Side chain by side chain: a minibinder for a STAS/SEC14 domain protein

The starting design is a 63-residue minibinder that lays its second strand along a strand of its target, a STAS/SEC14 domain-containing protein from Gammaproteobacteria. Its first helix and the following loop cover the neighboring sheet surface. Every structure and binding effect described here is computed, not measured.

Target sequence: MQRMNYHGHFTLWRENQLIVAKVYGAWSMDTAQDYATQLKDLALSMNGQPWARVVFLDQWQLGTPDFEKVMKDLMSWCVSHQLKYTAYVFQPSHLREHQLDKVINQASDTSQKKIFTHQQDALDWLNSVGFALPSLSNSKC

Starting binder: PPRLKARIILERLDADGNVLREIPVKMSKWPSVAEVRAEYDEIVALFPDYRPTLEIEPKEPAQ

This is the structural model for those sequences.
């Protein structure tokens, strides 16, 4: 079994009041700071309105201990800037749960959070609480 | 060494296939072409209601 040698990376986009985040690999401090900057820019573009996010974690390996403070501070910032719901998507058999617990269960994070193993269940939940990604909410049904 | 800059744009389409809006995908600061291609392929697989496009830009002289 070989570790991926890629730098940690991410993709982010906003549709309506929902931010989609996909995160990969082991993050350096620089990657974590870059993510925080870009996530804040998207959140600020919502002009103080409530928002939610879905985060795809299945390929994320966290990073060095130093990045944890950046992520903790980012989550506190998001909650203070109207983040209401977070859906995490990952396969439990594929991820190191104790590492994810450090990030997901921030003491200062009062947003409602749920963990899903399937993308559609996460999106259905976010839709049920008012935060839809319209193209992903079963256009035929 | 010269390299190509690539990015992903998501197109939201209406029922008639017209582009309603374009959504730029924000990525880590220095994605390789391989990383961009892999993410493009994953978005195509996960989000069939978007039409992702991959733009390849020449490296800027000032960058």
């Amino acid at each position: 079994m070989q570790r991926m040698n890629y730098h940690g990376h991410f993709t982010l986009w906003r549709e309506n009041q929902l931010i989609v985040a996909k995160v990969y690999g082991a993050w350096s401090m620089d990657t974590a700071q870059d993510y925080a900057t870009q996530l804040k820019d998207l959140a600020l573009s919502m002009n103080g309105q409530p928002w939610a996010r879905v985060v795809f974690l299945d390929q994320w390996q966290l990073g060095t201990p130093d990045f944890e403070k950046v992520m903790k501070d980012l989550m506190s910032w998001c909650v203070s800037h109207q983040l209401k719901y977070t859906a995490y998507v990952f396969q439990p058999s594929h991820l190191r749960e104790h590492q994810l617990d450090k990030v997901i269960n921030q003491a200062s994070d009062t947003s409602q959070k749920k963990i899903f193993t399937h993308q559609q269940d996460a999106l259905d939940w976010l839709n049920s609480v008012g935060f839809a990604l319209p193209s992903l909410s079963n256009s035929k049904c | 060494p010269p390299r190509l800059k690539a990015r992903i744009i998501l197109e939201r389409l209406d029922a008639d296939g017209n582009v309603l809006r374009e959504i730029p995908v924000k990525m880590s600061k220095w994605p390789s072409v391989a990383e961009v291609r892999a993410e493009y392929d994953e978005i195509v697989a996960l989000f069939p209601d978007y039409r992702p496009t991959l733009e390849i830009e020449p490296k800027e002289p000032a960058q």

Binder K26 and S28 pair their backbones with target L12 and F10. Binder L10, I23, V25, I43, F47 and Y50 gather around target W13, while binder E39 and E42 make polar contacts with a patch formed by target T11, K22 and Y24. Each variant is built on and compared with the parent sequence, meaning the best design so far.

Q: Binder I23, in the second strand, rests against target W13 and E15, while binder K29 touches target D34 and hydrogen-bonds to it through the backbone. What do I23Y and K29H do together?

A: The variant is far inferior by the score and is dropped. It has no reliable predicted placement on the target. Tyrosine may crowd target W13, but either mutation could be responsible.

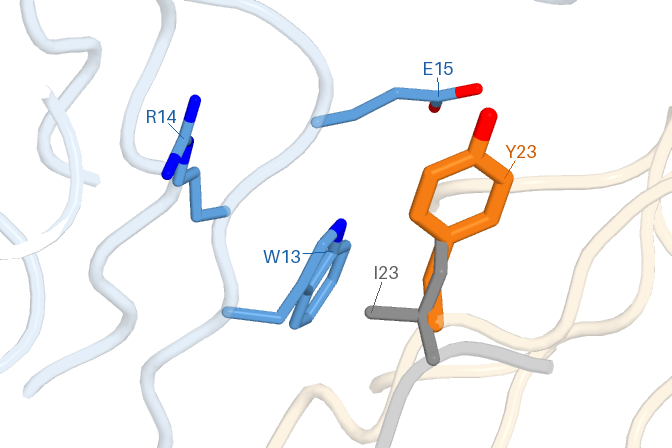
I23Y is overlaid on the parent pose near target W13, R14 and E15, with the old side chain gray, the new one orange and the target blue. Dashes in these pictures mark polar contacts in a single prediction; only those that persist from model to model count as bonds in the text.

Q: Binder Y50, in the loop after the helix, lies against target W13 and E15 and hydrogen-bonds to both. What happens when Y50F removes its hydroxyl?

A: The score is about level, and the parent sequence stays. Phenylalanine keeps both packing contacts without the hydrogen bonds, and binder L46 and F47 gain contacts with target Q119 and V20, respectively. The hydroxyl appears dispensable.

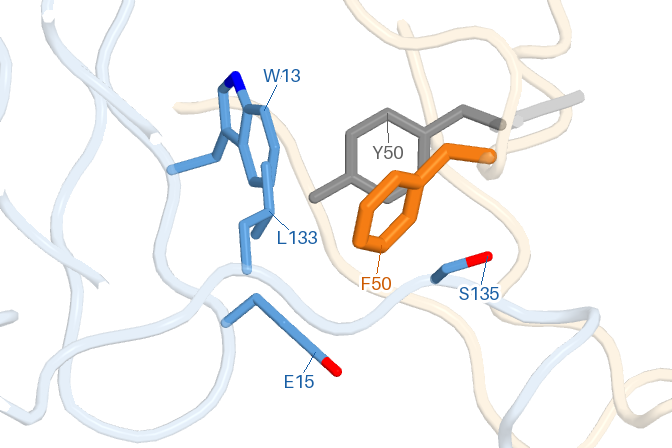
Y50F is shown with target W13, E15 and S135.

Q: How does Y50A fare, removing the whole ring that meets target W13 and E15?

A: It is inferior by the score, so tyrosine remains. The binder's position becomes uncertain. Alongside Y50F, this suggests that the ring supplies packing that a methyl group cannot.

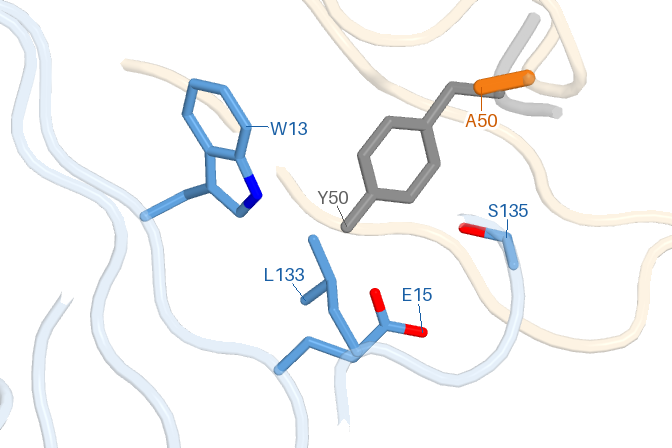
Y50A is overlaid on the parent pose beside target W13, E15 and S135.

Q: In the same loop, binder F47 contacts target W13, F56 and Q119. What does F47T do?

A: By the score, threonine is inferior and is not kept. No dependable complex emerges. A small, polar side chain probably cannot cover the hydrophobic surface that phenylalanine reaches.

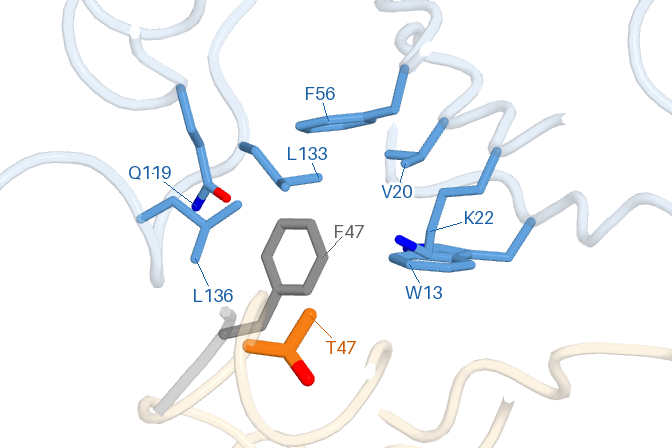
F47T is placed on the parent pose among target W13, V20, F56 and Q119.

Q: I23L shifts the branch point of the side chain touching target W13 and E15. L46R puts a charge on a helix residue whose backbone hydrogen-bonds to target Q119. How does the pair do?

A: The pair is far inferior by the score, and neither mutation is retained. Without a trustworthy pose, altered packing and the new charge are both plausible causes.

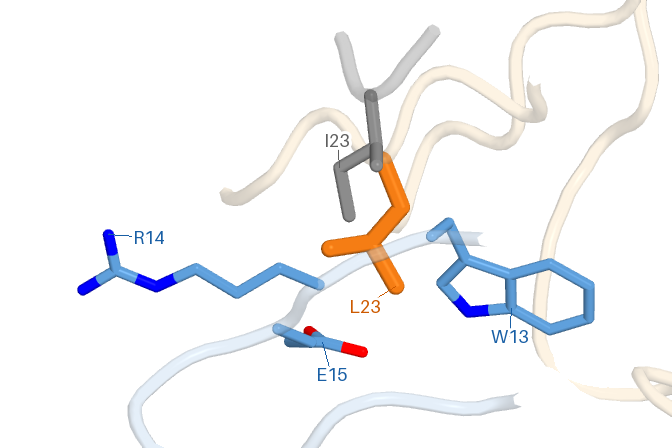
I23L is overlaid on the parent pose next to target W13, R14 and E15.

Q: K29G removes the side chain from the strand residue meeting target D34, and D49T replaces a loop aspartate touching target S135. What follows?

A: This variant is far superior by the score and becomes the parent sequence. Binder G29 only grazes target D34, binder T49 touches target S135 and L136, and binder S28 gains a hydrogen bond to the backbone of target F10. Glycine may let the strand settle, or threonine may improve loop packing, but their contributions cannot be separated.

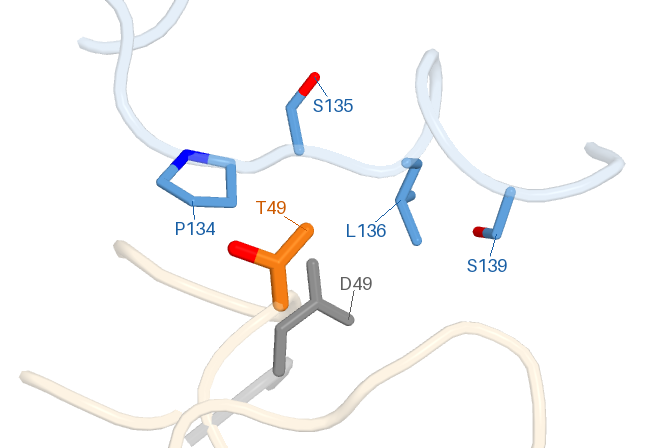
D49T is shown with target P134, S135, L136 and S139.

Q: Binder S28 now touches target H9 and F10, bonding to the latter's backbone through both its own backbone and its hydroxyl. What is the effect of S28A?

A: Alanine is far inferior by the score, so serine stays. The packing and backbone pairing survive, but the side-chain hydrogen bond is gone, which points to the hydroxyl as an important anchor.

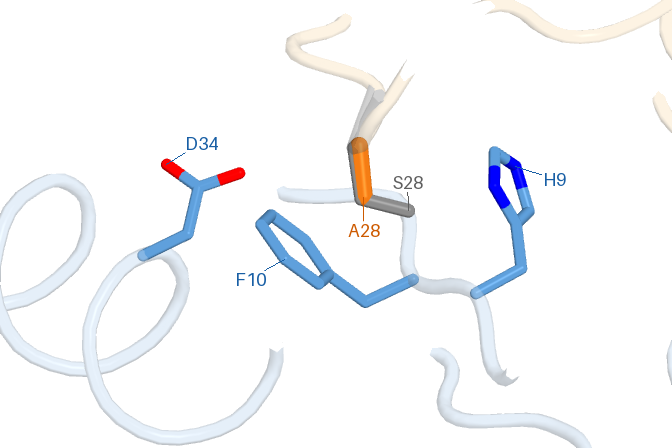
S28A is shown beside target H9, F10 and D34.

Q: Binder K26 pairs with the backbone of target L12 and leans on target L12, Q38 and L42. How does K26T compare?

A: It is superior by the score and is carried forward. The backbone pairing and the contact with target Q38 persist, although the other packing is lost, as are some contacts of binder V25, S28 and T49. Threonine favors strand conformations, so it may steady the paired edge.

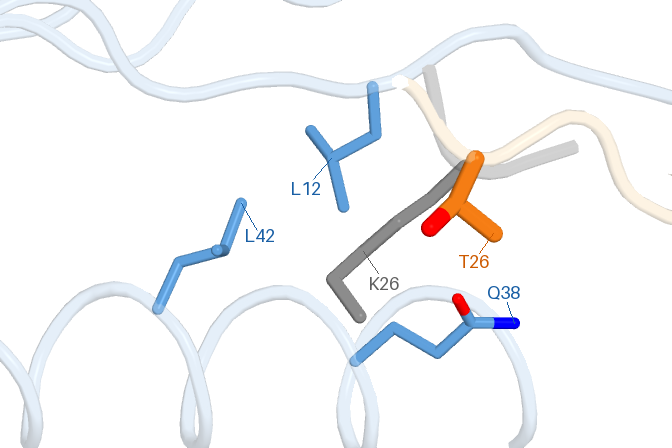
K26T is shown with target L12, Q38 and L42.

Q: Binder M27, in the pairing strand, sits against target T11, and binder F47 now meets target W13, E15 and S135. What comes of combining M27D and F47L?

A: The result is far inferior by the score and is set aside. Its docking is uncertain. Partly burying an aspartate could be costly, as could losing the aromatic ring.

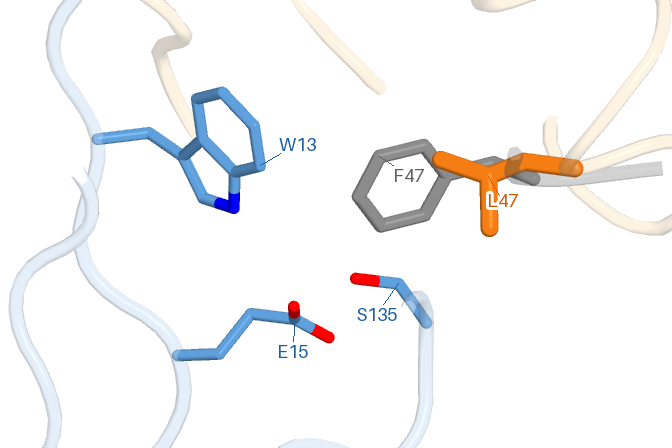
F47L is overlaid on the parent pose near target W13, E15 and S135.

Q: Binder K59 is a loop residue with no consistent target contact. What does K59L do?

A: Leucine is superior by the score and joins the parent sequence. It makes no consistent contact either, though binder S28 gains a hydrogen bond to target D34. The contacts at position 59 do not explain the gain, which may be indirect.

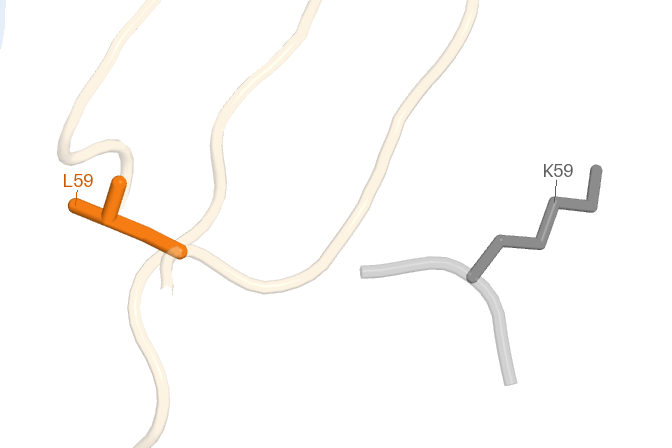
K59L is shown with the old binder laid onto the new pose and no target residue close enough to draw.

Q: Binder G29 now just brushes target H7, G8 and H9. What happens with G29L?

A: The variant is inferior by the score, and glycine is retained. Leucine packs against target H9 and T31, and binder I43 reaches target K22. However, binder S28 loses its bond to target D34, and binder F47 loses contact with target E15. Bulk here may shift the binder away from more useful interactions.

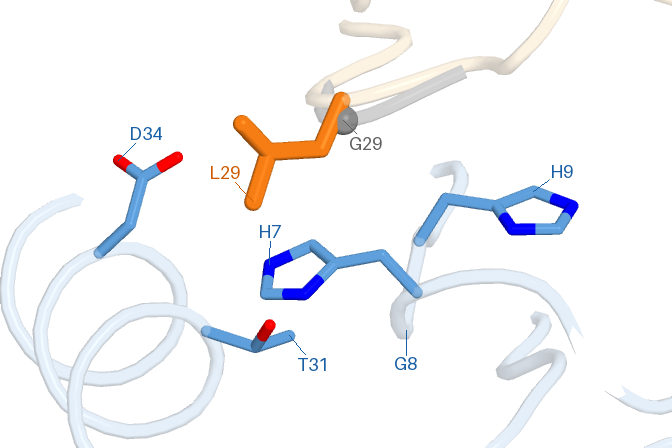
G29L is shown among target H7, G8, H9, T31 and D34.

Q: Binder R3, in a loop near the N terminus, rests on target H7. How does the uncharged replacement R3Q fare?

A: The score hardly moves, and arginine stays. Glutamine touches the same histidine, so the charge seems unnecessary.

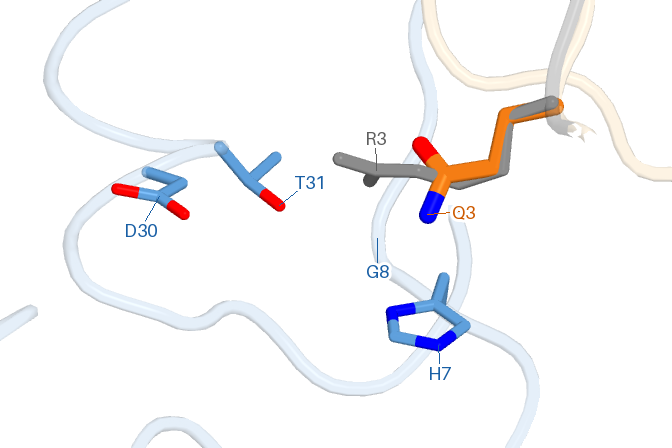
R3Q is shown near target H7, G8, D30 and T31.

Q: Binder E35, in the helix, makes only glancing contact with target Y6. What about E35A?

A: The two are comparable by the score, leaving the parent sequence unchanged. Alanine has no persistent target contact, and the glutamate probably contributes little.

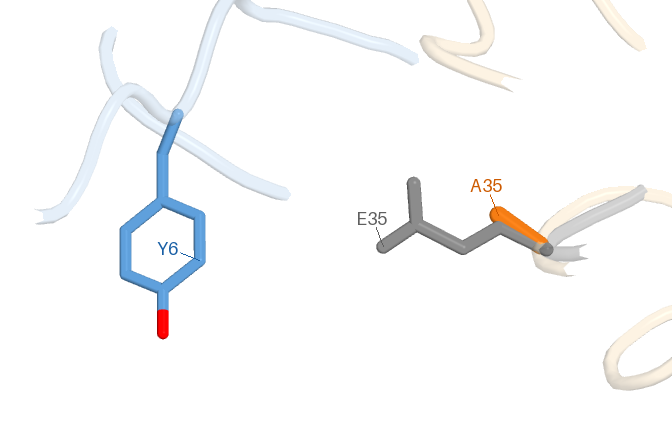
E35A is shown beside target Y6.

Q: R3F puts an aromatic ring where the binder's arginine meets target H7. What is the result?

A: It roughly ties with the parent sequence by the score and is not adopted. Phenylalanine keeps the contact, while binder P31 loses its contact with target H9. Position 3 appears tolerant of quite different chemistry.

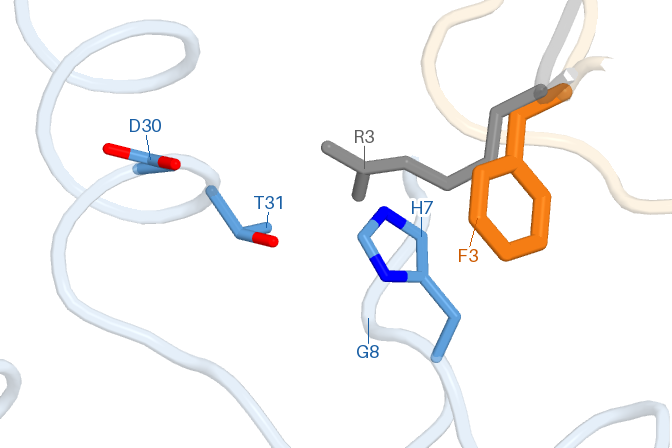
R3F is shown with target H7, G8, D30 and T31.

Q: F47W enlarges the binder ring that lies against target W13, E15 and S135. How does it rank?

A: Tryptophan is far inferior by the score, so phenylalanine remains. The prediction settles on no clear arrangement. Since threonine also loses ground, the site probably suits phenylalanine's particular size and shape.

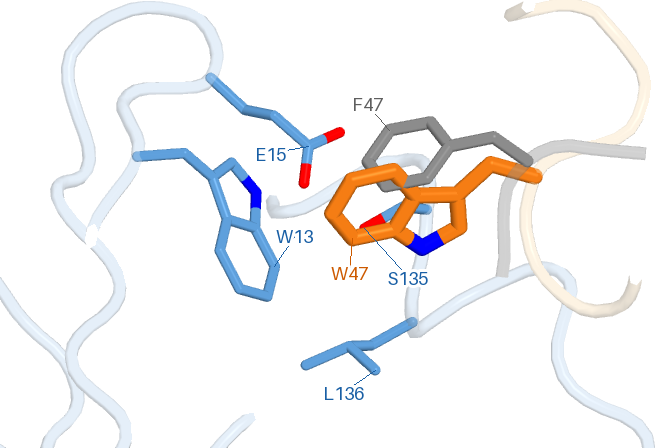
F47W is placed on the parent pose by target W13, E15, S135 and L136.

Q: M27Y swaps the binder's flexible contact with target T11 for a rigid ring. What does that do?

A: By the score it is far inferior, and methionine is kept. There is no reliable pose to inspect, but tyrosine may be too bulky to fit beside the paired strands.

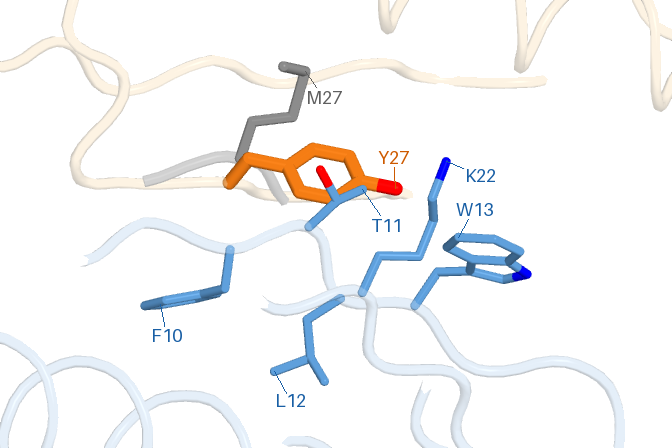
M27Y is overlaid on the parent pose near target F10, T11, L12 and W13.

Q: Binder S28 pairs with target F10 and hydrogen-bonds to target D34, while binder P31, in the adjoining loop, touches target H9. How do S28W and P31V fare together?

A: The combination is far inferior by the score and is discarded. The binder cannot be placed with confidence. Losing the serine hydroxyl is a plausible cause, given S28A, but tryptophan's bulk or the loss of proline's rigidity may contribute.

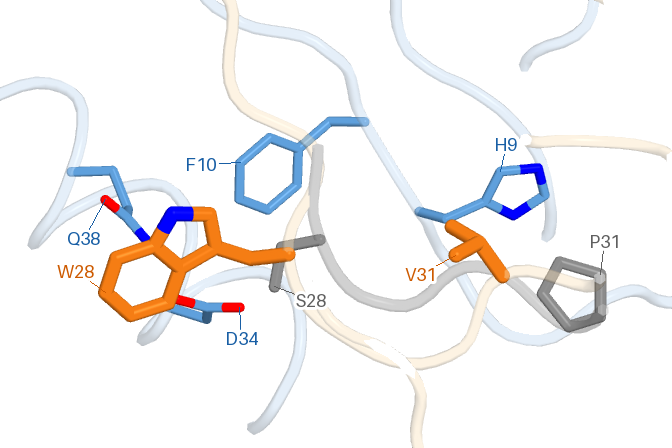
S28W and P31V are overlaid on the parent pose with target H9, F10, D34 and Q38.

The best design of the series carries K26T, K29G, D49T and K59L. It is far superior to the start by the score, and its interface is predicted with confidence.

Final binder: PPRLKARIILERLDADGNVLREIPVTMSGWPSVAEVRAEYDEIVALFPTYRPTLEIEPLEPAQ

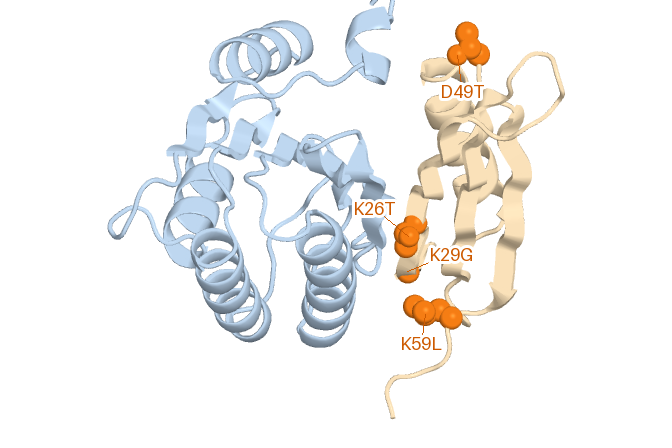
The whole final complex is shown with the target pale blue, the binder pale orange and side chains that differ from the start as orange spheres.

The predictions favor a binder that pairs a strand with target F10 and L12. Along that strand they prefer threonine over lysine at 26, flexible methionine at 27, serine with its hydrogen-bonding hydroxyl at 28, and glycine over leucine at 29. They also favor a hydrophobic cluster around target W13, built from binder I23, V25, I43, L46 and F47, with phenylalanine the best residue tried at 47. An aromatic ring at binder position 50 helps in the starting design, though it is not among the final contacts, and leucine is preferred to lysine at 59, away from the interface.

In the final model, binder W30 packs against target H9, F10 and Y24, and binder E39 and E42 form salt bridges with target K22, but no variant tests these. Binder positions 3 and 35 tolerate the changes tried. For predicted binding, the things to avoid are a bulky ring at 27, loss of the hydroxyl at 28, a large side chain at 29, and either a small polar residue or a larger ring at 47.